Student: The target is a translation elongation factor EFTu-like domain-containing protein.

Target sequence: MAEEKKDLGREVGRITHYFDKIGVAVIELSGELKVGDTIVVTSHEKEFEQKVDSIQVEHQQVQQARPGDAVGLKVSQPVKEGDMAYLKQV

Starting minibinder: SNEFKKKLREILERQTKIFGEYDKFGRAIPPEIIDMIFESENYADVVEEILEVAKKNVEKLKEIDPEKYEKLKKMINENLEIVREIKREMAQ

A model of the two together, with the target as the first chain:
């Protein structure tokens, strides 16, 4: 009876669009996100980790983005609108 | 072919620059992904999809600033027509 509740980390955002032809998700942030962070993206049936190698807000590269910003991120697996992202804790 | 990619890249870059301050439709695309778009066989389709998303997102501006809404929607539609014309030429 594992307390599977996992520790996904702190909620950091929600997927608002997915460009499936190029594998890019747009995430609306509810928490801070920094270059170098690892996030966990949860889909309905599984979850996966994704390292944040760069962040661009309004076509400018930044080191961090804030709640309310939207960011584009190449993701390694398909996602859909409404999927959640969490900041992975060490 | 190279001319098509140049036109489409210019459209995408101008769209992003003009609309970047209107958060919901100017959502960022990392520069690395832009190059990936134009290395794929699907580049024209992807540019069209980006413009279609922008068109939907600008609808949120309709109630806030109707004059700017009409201007931006017109510009997006004009760019969509250019993309679609390029796609027709590519199919010849």
């Amino acid at each position: 009876m594992a307390e599977e509740k996992k520790d996904l980390g702190r909620e950091v955002g929600r997927i608002t669009h997915y460009f499936d032809k190029i594998g890019v998700a747009v995430i609306e942030l509810s928490g801070e996100l920094k270059v170098g962070d690892t996030i966990v993206v949860t889909s309905h049936e599984k979850e996966f980790e994704q390292k944040v190698d760069s962040i661009q807000v309004e076509h400018q590269q930044v080191q961090q983005a804030r709640p309310g910003d939207a960011v584009g991120l190449k993701v390694s697996q398909p996602v859909k609108e409404g999927d959640m992202a969490y900041l992975k804790q060490v | 072919s190279n001319e098509f990619k140049k036109k489409l890249r210019e459209i995408l870059e101008r769209q992003t620059k003009i609309f970047g301050e209107y958060d919901k439709f100017g959502r960022a695309i990392p520069p690395e992904i832009i190059d990936m778009i134009f290395e794929s066989e699907n580049y024209a389709d992807v540019v069209e999809e980006i413009l279609e998303v922008a068109k939907k997102n600008v609808e949120k501006l309709k109630e806030i600033d109707p004059e700017k809404y009409e201007k931006l929607k017109k510009m997006i539609n004009e760019n969509l027509e250019i993309v679609r014309e390029i796609k027709r030429e590519m199919a010849q």

Tutor: All the structures and effects we discuss are computed predictions, not measurements.

Student: What does the binder mutation E21W do? E21, in helix 1, has no steady contact with the target.

Tutor: Predicted stability is about the same, so the starting design remains our baseline. The binder shifts, losing contacts with target V24 and G72, and the tryptophan finds no lasting partner.

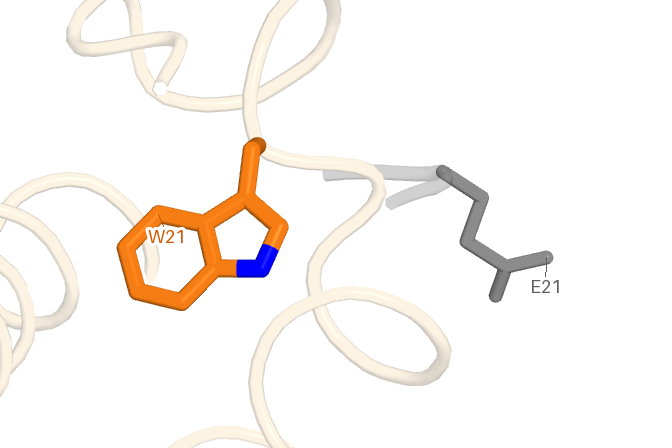
E21W is shown with the old side chain gray and the new one orange; target residues, otherwise blue, are too distant to appear. Throughout, dashed lines are the polar contacts of just the one model drawn; the discussion ignores those that don't recur across predictions.

Student: How about D23E with E32K? Binder D23 has no regular partner, and E32 grazes target S54.

Tutor: The pair is predicted to destabilize the complex, and the binder cannot be placed reliably. The charge reversal near the target may be responsible, but neither mutation is tested alone.

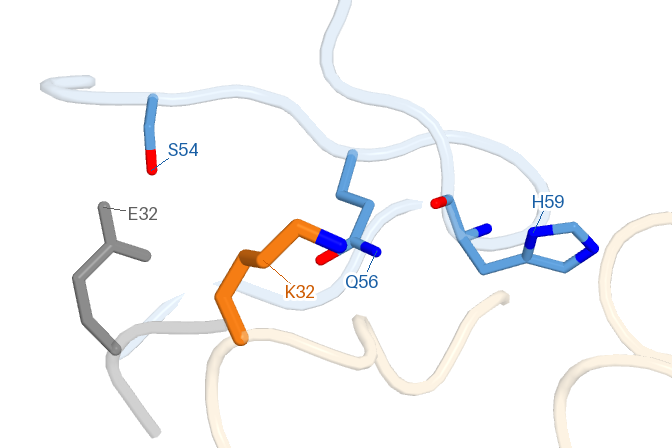
E32K is overlaid on the earlier pose, beside target S54, Q56 and H59.

Student: And P31H? This helix 3 proline rests against target Q56.

Tutor: The prediction is a less stable complex. The binding mode becomes uncertain, perhaps because histidine is too bulky here.

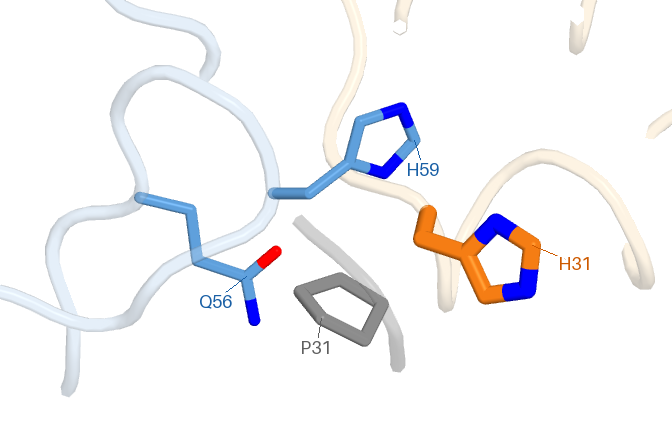
P31H appears with target Q56 and H59.

Student: V46D changes a helix 4 valine lying against target K21 and I22. What follows?

Tutor: It is predicted to destabilize the complex, leaving no dependable pose. Despite the nearby lysine, a charge probably fits poorly against isoleucine and the lysine's hydrocarbon stem.

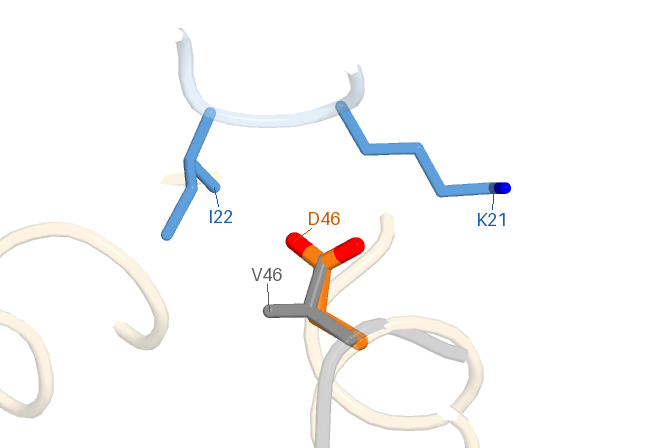
V46D is overlaid on the earlier pose, with target K21 and I22.

Student: What about K6R, at a helix 1 position with no lasting target contact?

Tutor: Essentially no change is predicted. Arginine keeps the charge and likewise finds no partner, so the baseline stands.

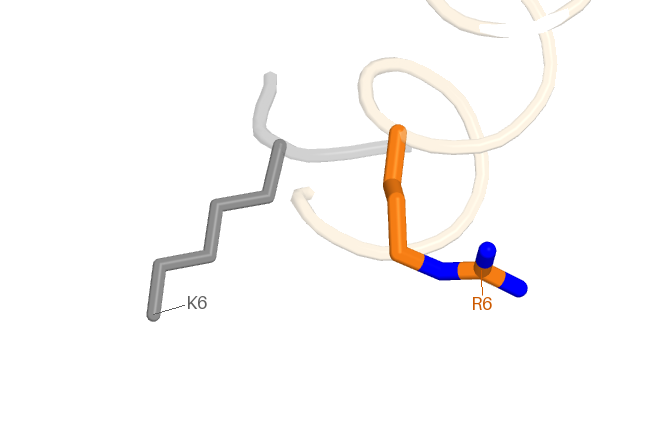
K6R is shown with no target residue nearby.

Student: Binder E49 hydrogen-bonds to target H17 and touches target F19, but lies near the like-charged target D20. What does E49R do?

Tutor: It is expected to destabilize the complex, and the pose becomes unclear. Glutamate's hydrogen bond and fit may outweigh any repulsion.

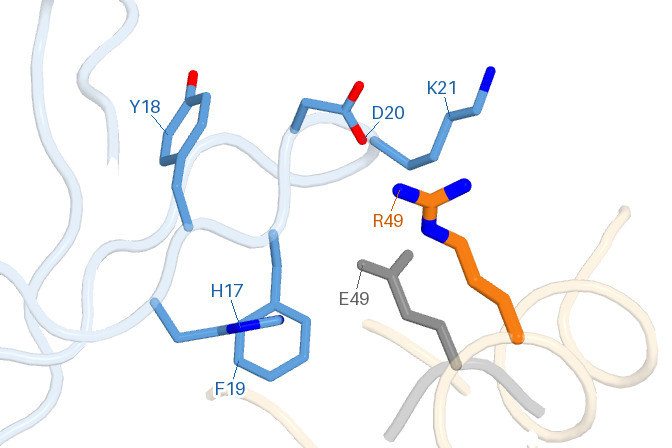
E49R is shown with target H17, F19 and D20.

Student: And A28M, in helix 2? The alanine's backbone hydrogen-bonds to that of target G72.

Tutor: The predicted effect is neutral, so alanine stays. In a shifted pose, methionine meets target V26 and A70, and binder F25 reaches target H17 and F19. The backbone bond and some other packing disappear, which may cancel those gains.

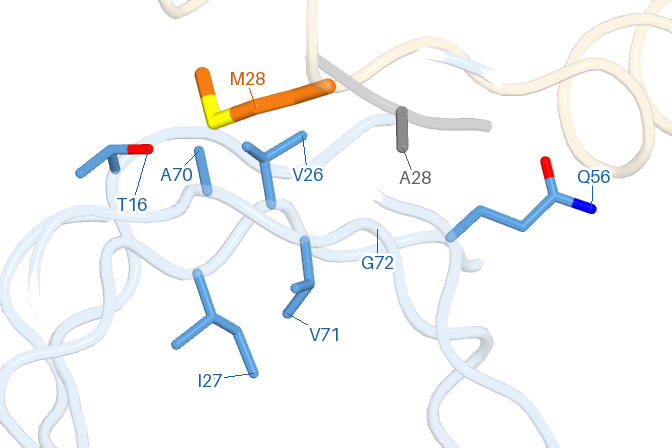
A28M appears among target residues including V26, A70 and G72.

Student: What happens with T16V? This helix 1 threonine leans on target H59.

Tutor: This mutant is predicted to stabilize the complex and becomes the baseline. Valine itself makes no steady contact, but the pose shifts: binder K24 hydrogen-bonds to the backbone of target G68 and touches target A70, while binder F25 meets target H17. The benefit therefore seems indirect.

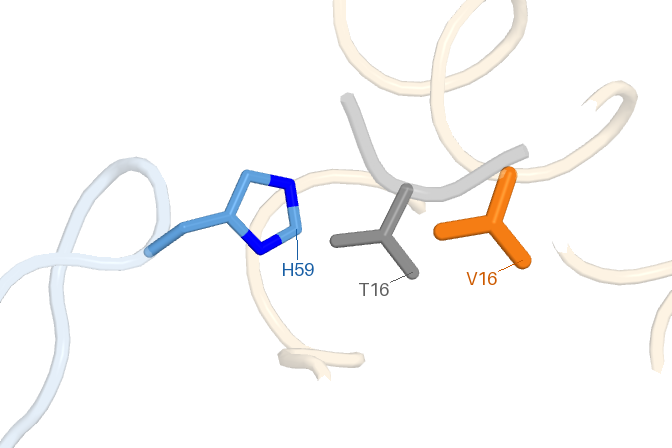
T16V is shown with target H59.

Student: How does R27V with E49D fare? Binder R27 touches target E58, and binder E49 engages target H17 and F19.

Tutor: Strong destabilization is predicted, with no trustworthy pose. Aspartate may be too short to preserve the hydrogen bond, and valine removes a positive charge beside target E58. Their effects cannot be separated.

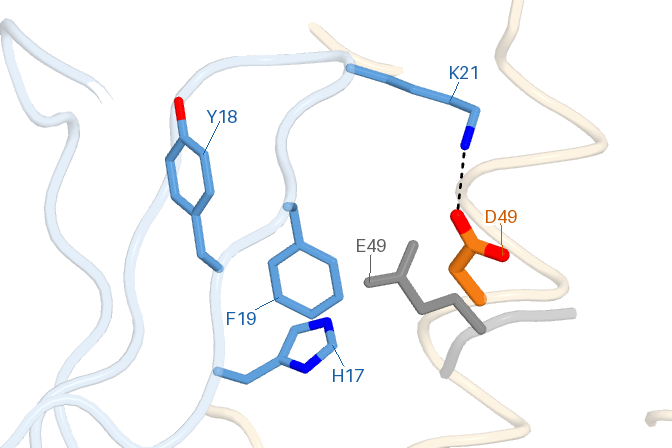
E49D appears with target H17, Y18, F19 and K21.

Student: And P30G with I50A? The loop proline contacts target Q56, and the helix 4 isoleucine contacts target F19.

Tutor: Together they are predicted to stabilize the complex, and both enter the baseline. Glycine only skims the target, while alanine still touches target F19. Binder G26 gains a backbone hydrogen bond to target H59, and the backbone of binder R27 pairs with those of target E58 and H59. A more flexible loop might allow this, though either mutation could supply the benefit.

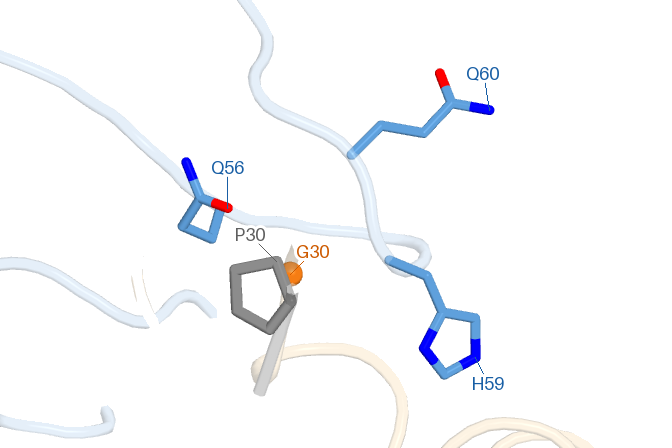
P30G is shown with target Q56, H59 and Q60.

Student: What about K17R, where the helix 1 lysine just brushes target H59?

Tutor: Predicted stability hardly moves, so lysine stays. Arginine makes the same glancing contact.

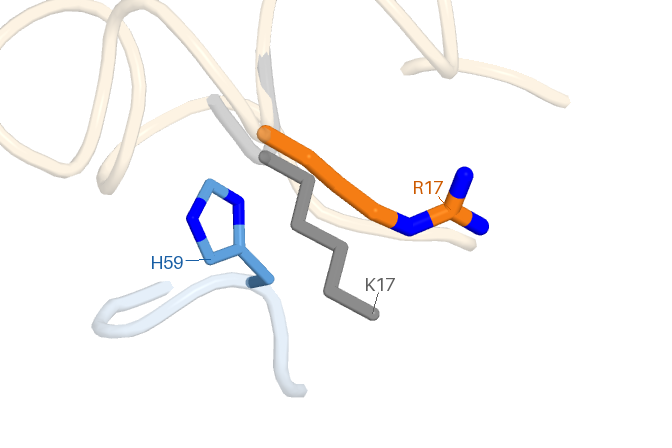
K17R appears beside target H59.

Student: M36I alters a helix 3 methionine resting on target V24 and K74. What is the result?

Tutor: A more stable complex is predicted, making this mutant the baseline. Isoleucine sits against target I22 and V24, and binder P31 reaches target H59, although binder K24 and R27 lose some contacts, including a salt bridge to target E58. A compact, branched side chain probably suits this hydrophobic patch.

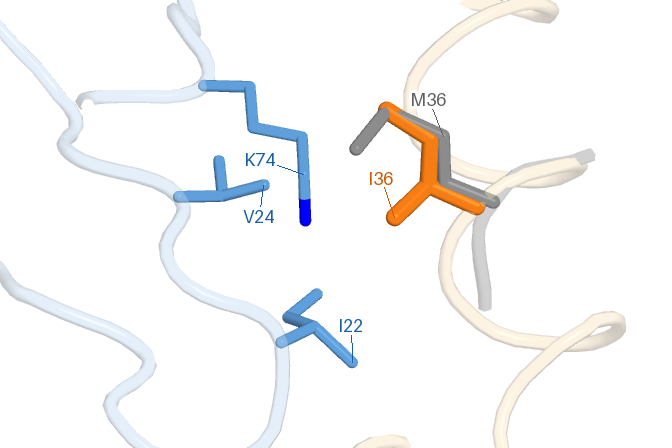
M36I is shown with target I22, V24 and K74.

Student: What does K17R do on this baseline, with the lysine still grazing target H59?

Tutor: Again it is predicted to be neutral and is not kept. Binder I36 picks up target K74, but the arginine remains at the fringe.

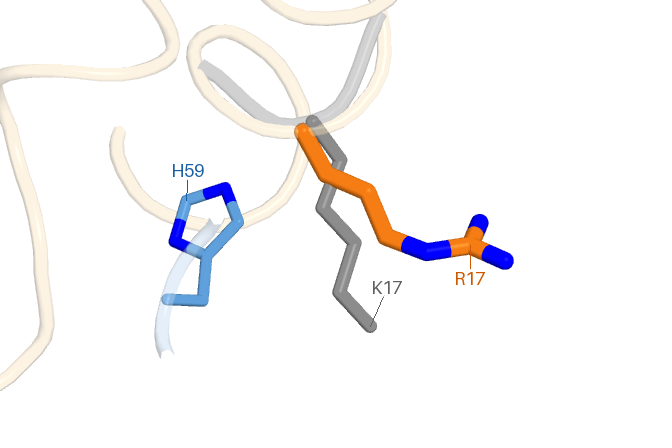
K17R is drawn with target H59.

Student: And D45Y? This helix 4 aspartate lies against target K21.

Tutor: The complex is predicted to be about as stable, so the baseline holds. Tyrosine touches the same lysine, suggesting that the contact does not require a negative charge.

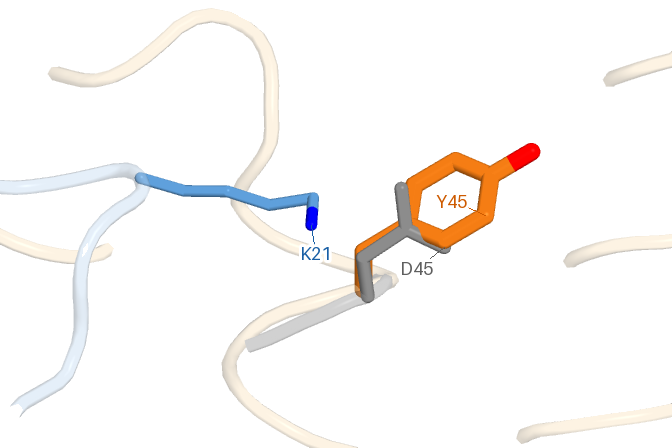
D45Y appears beside target K21.

Student: How about I37Y, in helix 3? The isoleucine now only lightly touches target I22.

Tutor: That is predicted to destabilize the complex greatly. Tyrosine presses against target F19 and I22, while binder P31 loses target H59. The added contacts do not explain the drop; possibly the large ring crowds the interface or buries its hydroxyl unfavorably.

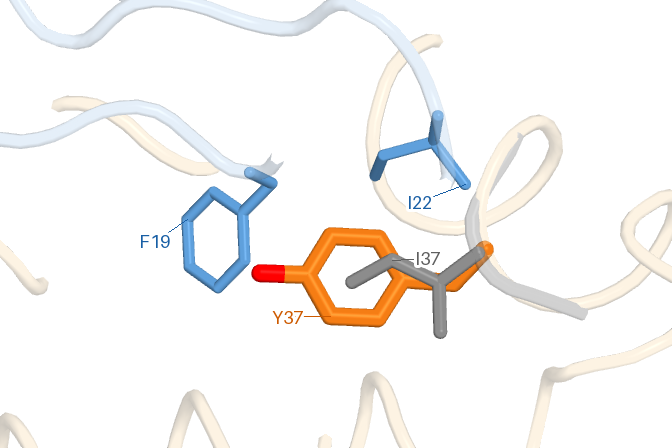
I37Y is shown with target F19 and I22.

Student: What does N57R do? This helix 4 asparagine has no consistent target partner.

Tutor: It is predicted to stabilize the complex and joins the baseline. Arginine forms a salt bridge with target E28, probably because it brings both reach and positive charge. Binder K24 and I36 also gain contacts with target A70 and K74, respectively.

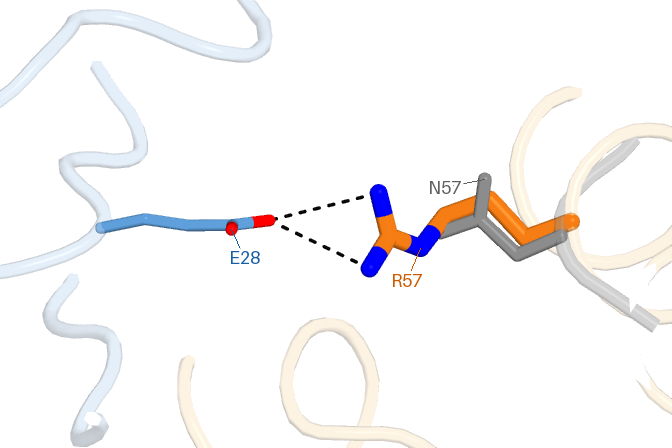
N57R appears with target E28.

Student: And P31S, with the proline now resting on target H59?

Tutor: No appreciable change is predicted, and proline stays. Serine hydrogen-bonds to target Q56 through both side chain and backbone, but binder G26 loses its bond to target H59, perhaps an even trade. Small residues may fit better here than histidine, though that mutant had a different baseline.

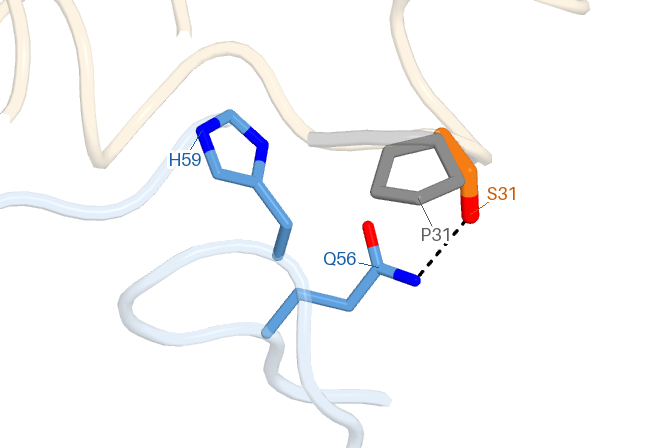
P31S is shown with target Q56 and H59.

Student: Which design comes out best overall?

Tutor: The one carrying T16V, P30G, M36I, I50A and N57R. Its complex is predicted to be far more stable than the starting one, and its interface is modelled with confidence.

Final sequence: SNEFKKKLREILERQVKIFGEYDKFGRAIGPEIIDIIFESENYADVVEEALEVAKKRVEKLKEIDPEKYEKLKKMINENLEIVREIKREMAQ

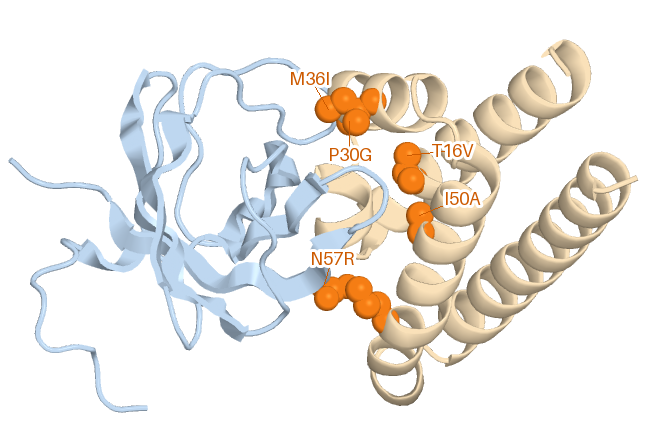
The whole complex shows the target in pale blue and the binder in pale orange, with side chains that differ from the start as orange spheres.

Student: So what does this target want from a binder?

Tutor: The predictions favor modestly sized hydrophobic side chains over target F19, I22 and V24, supplied by binder I33, I36, V46 and A50, alongside the ring of binder F25. Around that patch, they favor a glutamate at binder position 49 to hydrogen-bond with target H17, and an arginine at position 57 to pair with target E28.

Binder residues 24 to 32 carry much of the remaining interface. Binder K24 bonds to the backbone of target G68, the backbones of binder G26 and I29 bond to target H59, and binder E32 bonds to target S54 and Q56. The favored design has valine at 16 and glycine at 30, the latter tested only with alanine at 50. Proline or serine serves at 31.

The predictions argue against aspartate at binder position 46, arginine at 49, histidine at 31 and especially tyrosine at 37. They also disfavor D23E with E32K and, more strongly, R27V with E49D.